# Substitutions in a minibinder against the mannitol operon repressor

Target, the mannitol operon repressor: MPITPEHETELLEALSEAESAHECLLTAFDALDDTVDALLKSILFKDDYAVKYVVDPLLTNDGPLGEIQVRTKLLLGLGSISKEVYDDIEIFMTLREWAKIQGEDVSFTEVDVLFELNKINSIKGIMPLEFDATLAEGMSGATLDMFLTRHFQRVRSTLVLAITDIINKLCRENDLTS

Starting binder: MTREEIPERVRQDLLNQMKALISDLIEFLSEKGKDLSPKKIERIRKFIKKQEDYAEEFEKILLKEKEKKQ

All structures here are modeled, so every binding effect is a prediction, not a measurement.

## 1. p.Arg11Lys/p.Arg43Leu

Given p.Arg11Lys/p.Arg43Leu, predicted binding drops sharply from that of the reference, the best design so far and here the starting binder. The mutant has no reliable pose. Originally, Arg11 in binder helix 1 rests on target Leu161, and Arg43 in helix 2 forms a salt bridge with target Asp132 and a hydrogen bond with Thr134. Leucine can make neither bond, a plausible cost.

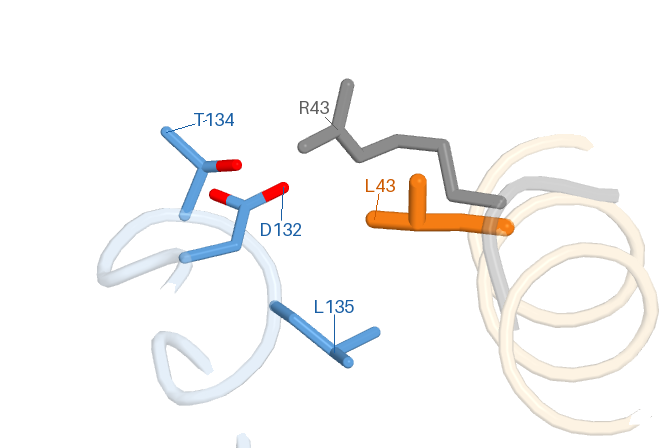
The p.Arg43Leu site with target Asp132, Thr134 and Leu135, showing the old side chain in gray, the new in orange and target residues in blue. Only one of the repeated predictions is pictured each time, with dashes for its possible hydrogen bonds; the text counts only contacts that most of the models share.

## 2. p.Leu21Asn/p.Asp24Glu

Following p.Leu21Asn/p.Asp24Glu, the target is expected to be bound less well than by the reference. In binder helix 1, Leu21 lies against target Arg150, whereas the polar Asn21 only grazes it and Phe147. Glu24 preserves the aspartate's salt bridge to Arg150 and contact with target Met146, so poorer packing at position 21 is the likelier cause.

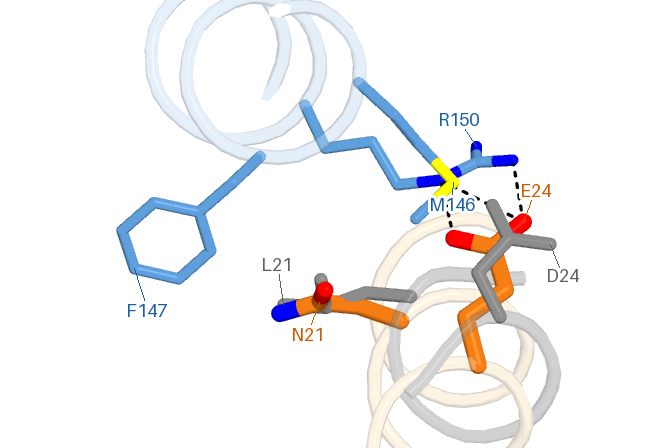
The p.Leu21Asn/p.Asp24Glu sites with target Met146, Phe147 and Arg150.

## 3. p.Arg9Glu/p.Asp24Asn

After p.Arg9Glu/p.Asp24Asn, computed affinity is much lower, and no dependable pose emerges. Binder Arg9 only brushes target Ser16, but neutralizing binder Asp24 rules out its salt bridge to target Arg150. That loss may matter, although the charge reversal at position 9 could also contribute.

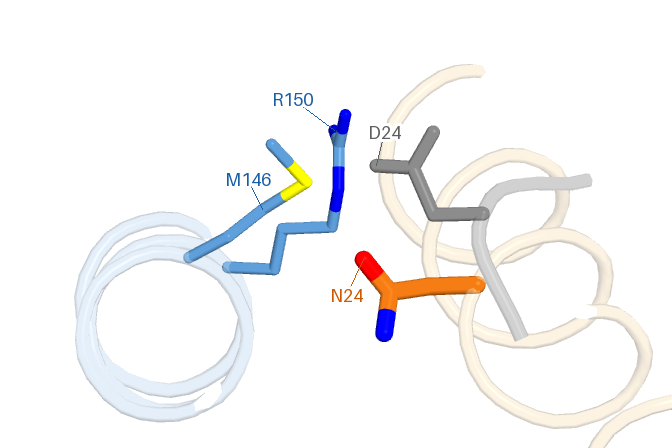
The p.Asp24Asn site with target Met146 and Arg150.

## 4. p.Pro7Asp/p.Arg11Asp

Swapping in p.Pro7Asp/p.Arg11Asp yields a far weaker predicted binder that cannot be placed with confidence. In the reference, binder Pro7 and Arg11 cover target Thr164 and Leu161, respectively. Two short, charged side chains probably suit this uncharged patch poorly.

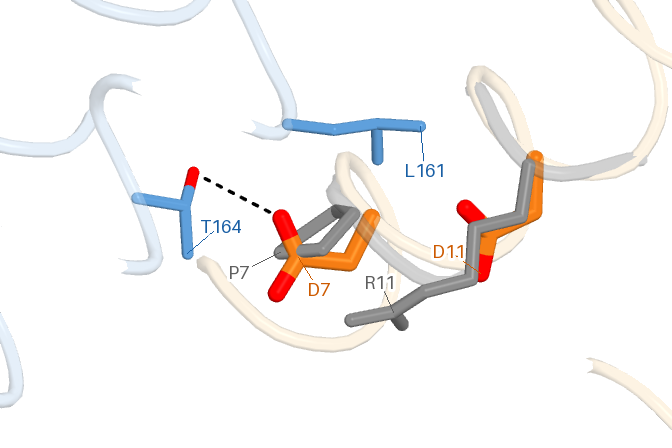
The p.Pro7Asp/p.Arg11Asp sites with target Leu161 and Thr164.

## 5. p.Val10Leu/p.Leu21His

For p.Val10Leu/p.Leu21His, the predicted direction of binding is downward. Binder Val10 fits against target Ser157, Val160 and Leu161; the larger leucine keeps only the last two. His21 adds target Phe147 to its Arg150 contact, but binder Arg3 and Ile6 lose contacts with target Glu8, Thr9 and Leu12. Extra bulk may unseat the start of helix 1.

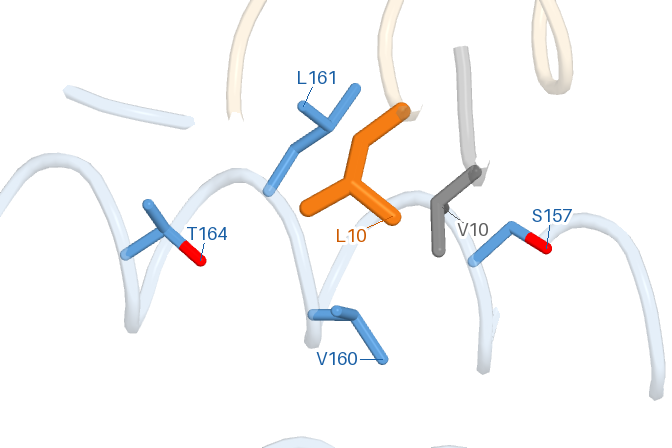
The p.Val10Leu site with target Ser157, Val160, Leu161 and Thr164.

## 6. p.Ile6Thr/p.Tyr54Leu

With p.Ile6Thr/p.Tyr54Leu, modeled binding falls steeply. Binder Ile6 spans target Thr9, Leu12 and Glu13, while the smaller, more polar threonine hardly reaches Leu12. In binder helix 2, Leu54 stays on target Pro128 but lacks the tyrosine's hydrogen bond to Glu130. Either loss could contribute.

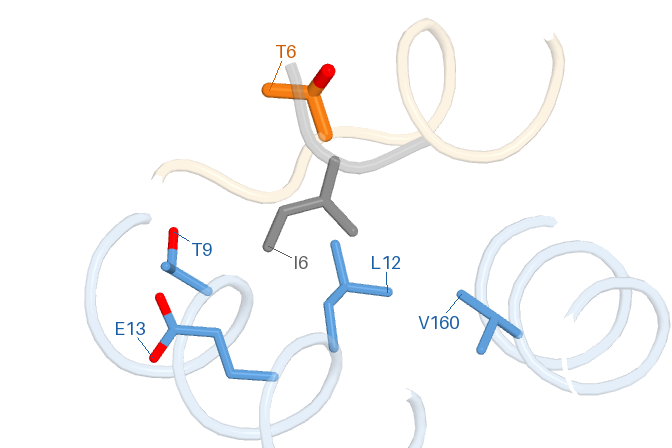
The p.Ile6Thr site with target Thr9, Leu12, Glu13 and Val160.

## 7. p.Arg43Tyr/p.Phe47Leu

Following p.Arg43Tyr/p.Phe47Leu, the target is predicted to be held far less tightly. Binder Tyr43 hydrogen-bonds to target Asp132 but gives up the salt bridge and the Thr134 contacts. Binder Phe47 packs against target Leu135 and Phe147, whereas leucine merely skims Asp132 and Leu135. Helix 1 contacts also rearrange, suggesting a shifted fit.

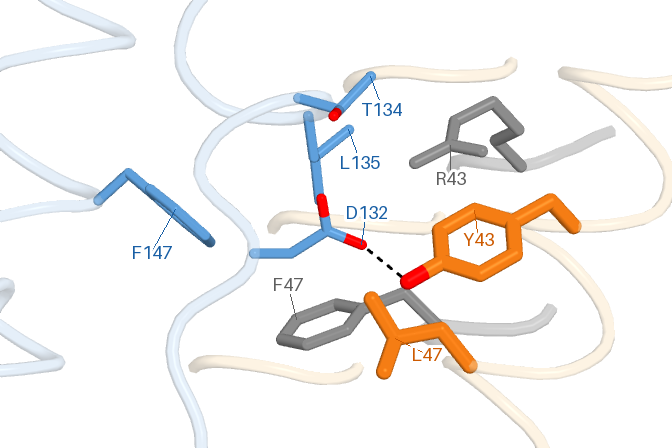
The p.Arg43Tyr/p.Phe47Leu sites with target Asp132, Thr134, Leu135 and Phe147.

## 8. p.Asp24Glu/p.Arg43His

After p.Asp24Glu/p.Arg43His, predicted affinity is much higher, and this mutant becomes the reference. Binder Glu24 retains target Met146 and the Arg150 salt bridge. Binder His43 trades the salt bridge with target Asp132 for a hydrogen bond, stays against Thr134 and adds Leu135. A compact polar ring may suit this mixed surface. However, neither substitution is tested alone, and hydrogen bonds to target Thr9, Thr134 and Ser157 disappear, so the contacts explain the gain only partly.

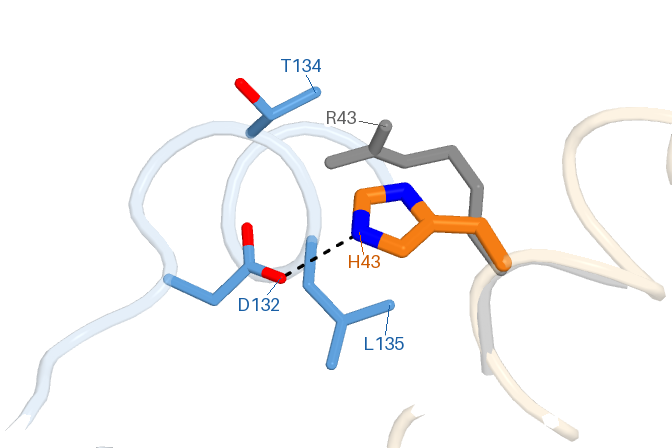
The p.Arg43His site with target Asp132, Thr134 and Leu135.

## 9. p.Met18Gln/p.Phe47Met

Introducing p.Met18Gln/p.Phe47Met leaves a much weaker binder in the model, without a trustworthy pose. In the reference, binder Met18 meets target Met127, and binder Phe47 lies against target Asp132, Leu135 and Phe147. Making the first polar and replacing the second's ring with a flexible chain probably erodes hydrophobic packing.

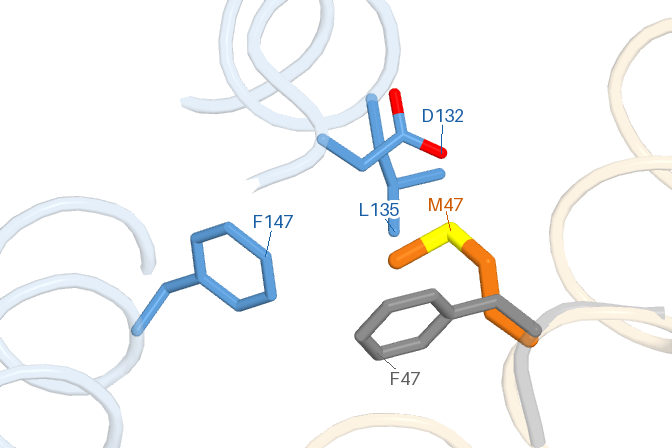
The p.Phe47Met substitution laid onto the reference pose, with target Asp132, Leu135 and Phe147.

## 10. p.Pro7Val/p.Lys40Tyr

For p.Pro7Val/p.Lys40Tyr, predicted binding moves upward, and both substitutions enter the reference. Binder Val7 touches target Thr164 as proline does. In helix 2, Lys40 hydrogen-bonds to the backbone of target Thr134 and Leu135; tyrosine keeps the Leu135 bond and packs against Leu135 and Gly138. Binder Arg3 also gains target Leu12 and Thr164. Added packing in both regions may underlie the improvement.

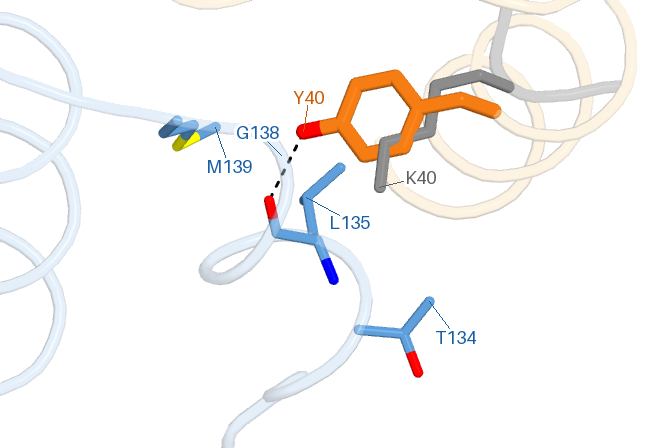
The p.Lys40Tyr site with target Thr134, Leu135, Gly138 and Met139.

## 11. p.Leu21Arg/p.Ile44Phe

Given p.Leu21Arg/p.Ile44Phe, computed binding drops. Binder Arg21 keeps target Arg150 and gains Phe147, but brings positive charge close to Arg154. Binder Phe44 adds target Met139 to the isoleucine's Leu135 contact, while binder Phe28 loses Met139. Repulsion and competition for space may outweigh the new contacts.

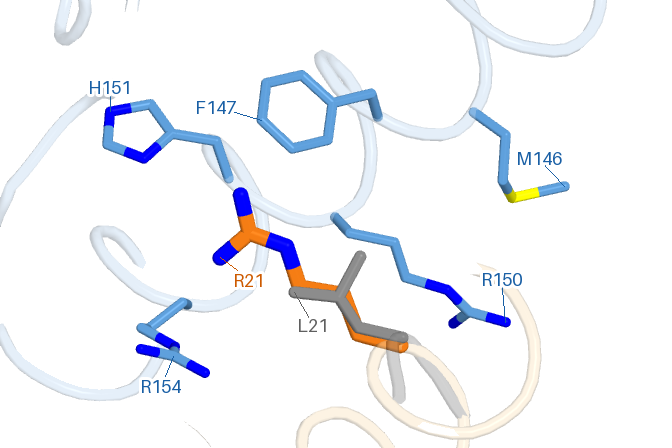
The p.Leu21Arg site with target Phe147, Arg150 and Arg154.

## 12. p.Arg3His/p.Phe47His

Following p.Arg3His/p.Phe47His, the target is expected to be bound about as well as by the reference, which stands. Binder His3 loses the arginine's salt bridge to target Glu8 and its contacts with Leu12, Thr164 and Asn168, but hydrogen-bonds to Thr9 and Arg172. Binder His47 leaves target Phe147, keeps Leu135 and hydrogen-bonds to Asp132. The new bonds may offset the losses.

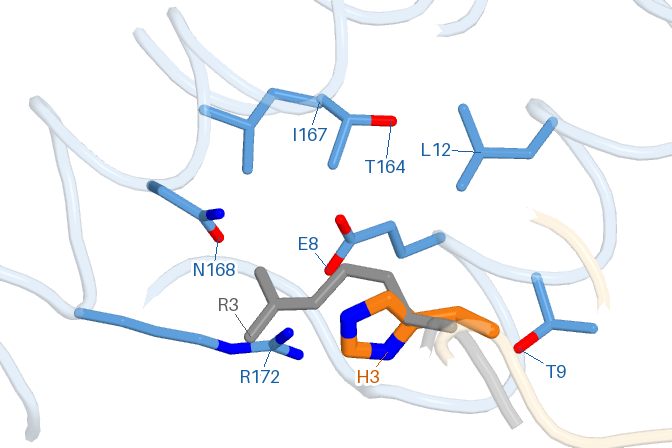
The p.Arg3His site with target Glu8, Thr9, Asn168 and Arg172.

## 13. p.Leu14Asn/p.Phe47Arg

After p.Leu14Asn/p.Phe47Arg, modeled affinity is far lower, with no credible pose. In the reference, binder Leu14 nestles against target Met127, Arg154 and Ser157. Asparagine offers less nonpolar surface there, and binder Arg47 would place a charge by target Leu135 and Phe147. Both changes plausibly disrupt packing.

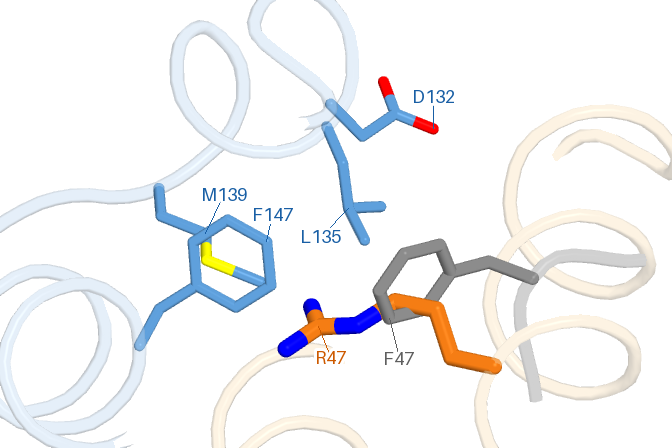
The p.Phe47Arg substitution laid onto the reference pose, with target Asp132, Leu135, Met139 and Phe147.

## 14. p.Gln17Asp/p.Tyr54Gln

With p.Gln17Asp/p.Tyr54Gln swapped in, predicted binding roughly matches the reference, which is retained. Binder position 17 exchanges packing on target Gln153 for a salt bridge with Arg150. Binder position 54 leaves target Pro128 and Glu130 and hydrogen-bonds to Arg154. Polar partners for these arginines seem to compensate.

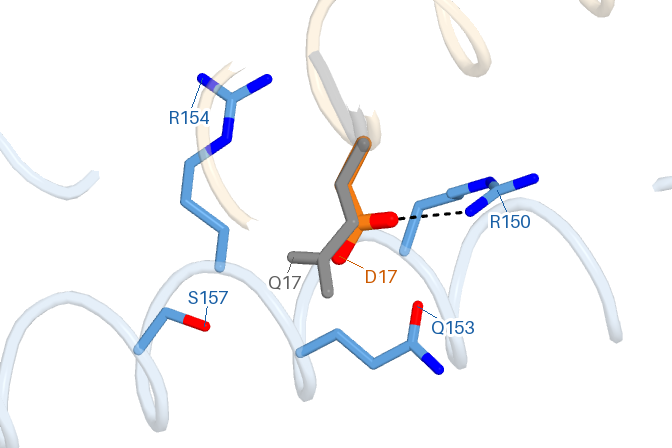
The p.Gln17Asp site with target Arg150, Gln153, Arg154 and Ser157.

## 15. p.Val7Gln/p.Arg9Thr

For p.Val7Gln/p.Arg9Thr, predicted binding shows no clear change, and neither substitution is kept. Binder Gln7 adds a hydrogen bond to the packing on target Thr164. Binder Thr9 loses the arginine's hydrogen bond to target Ser16 and has no lasting contact. These effects may cancel.

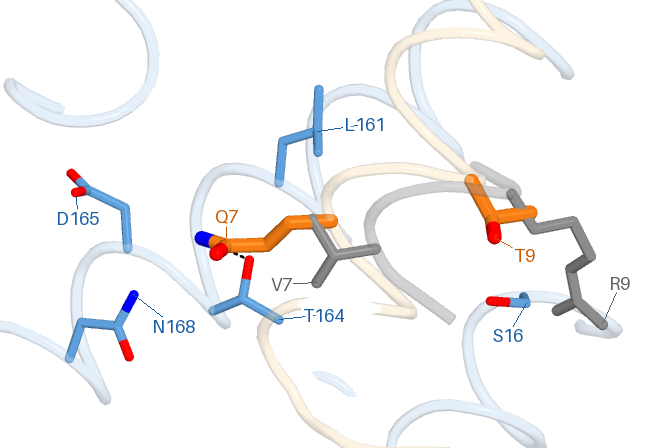
The p.Val7Gln/p.Arg9Thr sites with target Ser16 and Thr164.

## The best design and what the predictions favor

Mutant 10, p.Pro7Val/p.Asp24Glu/p.Lys40Tyr/p.Arg43His relative to the start, is the best design, with a confidently modeled interface and much stronger predicted binding.

Final binder: MTREEIVERVRQDLLNQMKALISELIEFLSEKGKDLSPKYIEHIRKFIKKQEDYAEEFEKILLKEKEKKQ

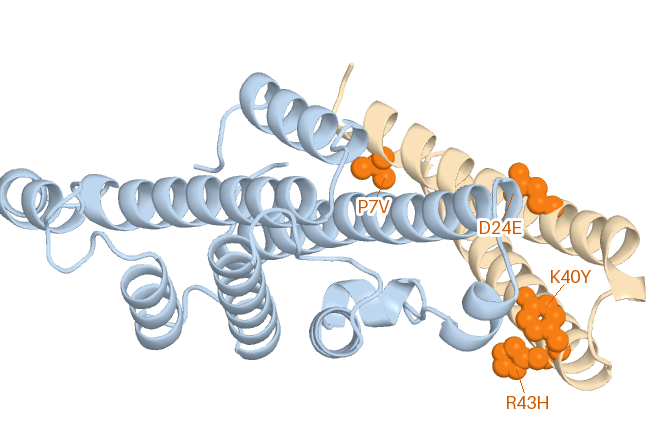
The final complex, with the target pale blue, the binder pale orange and side chains that differ from the start as orange spheres.

Because all substitutions come in pairs, single-position preferences are inferences. In binder helix 1, the predictions favor nonpolar Ile6, Val10, Leu14 and Met18 against target Leu12, Val160, Leu161 and Met127, with an uncharged residue at position 7. Target Arg150 appears to want leucine at binder position 21 and an acid at 24.

In binder helix 2, the predictions favor rings around target Asp132 and Leu135: tyrosine at 40, histidine at 43, and phenylalanine or possibly histidine at 47. Binder positions 3, 9, 17 and 54 accept some polar alternatives.

The predictions argue against aspartates facing target Leu161 and Thr164, positive charge at binder position 21, a neutral residue at 24, smaller polar residues at 6 and 14, and nonaromatic residues at 47.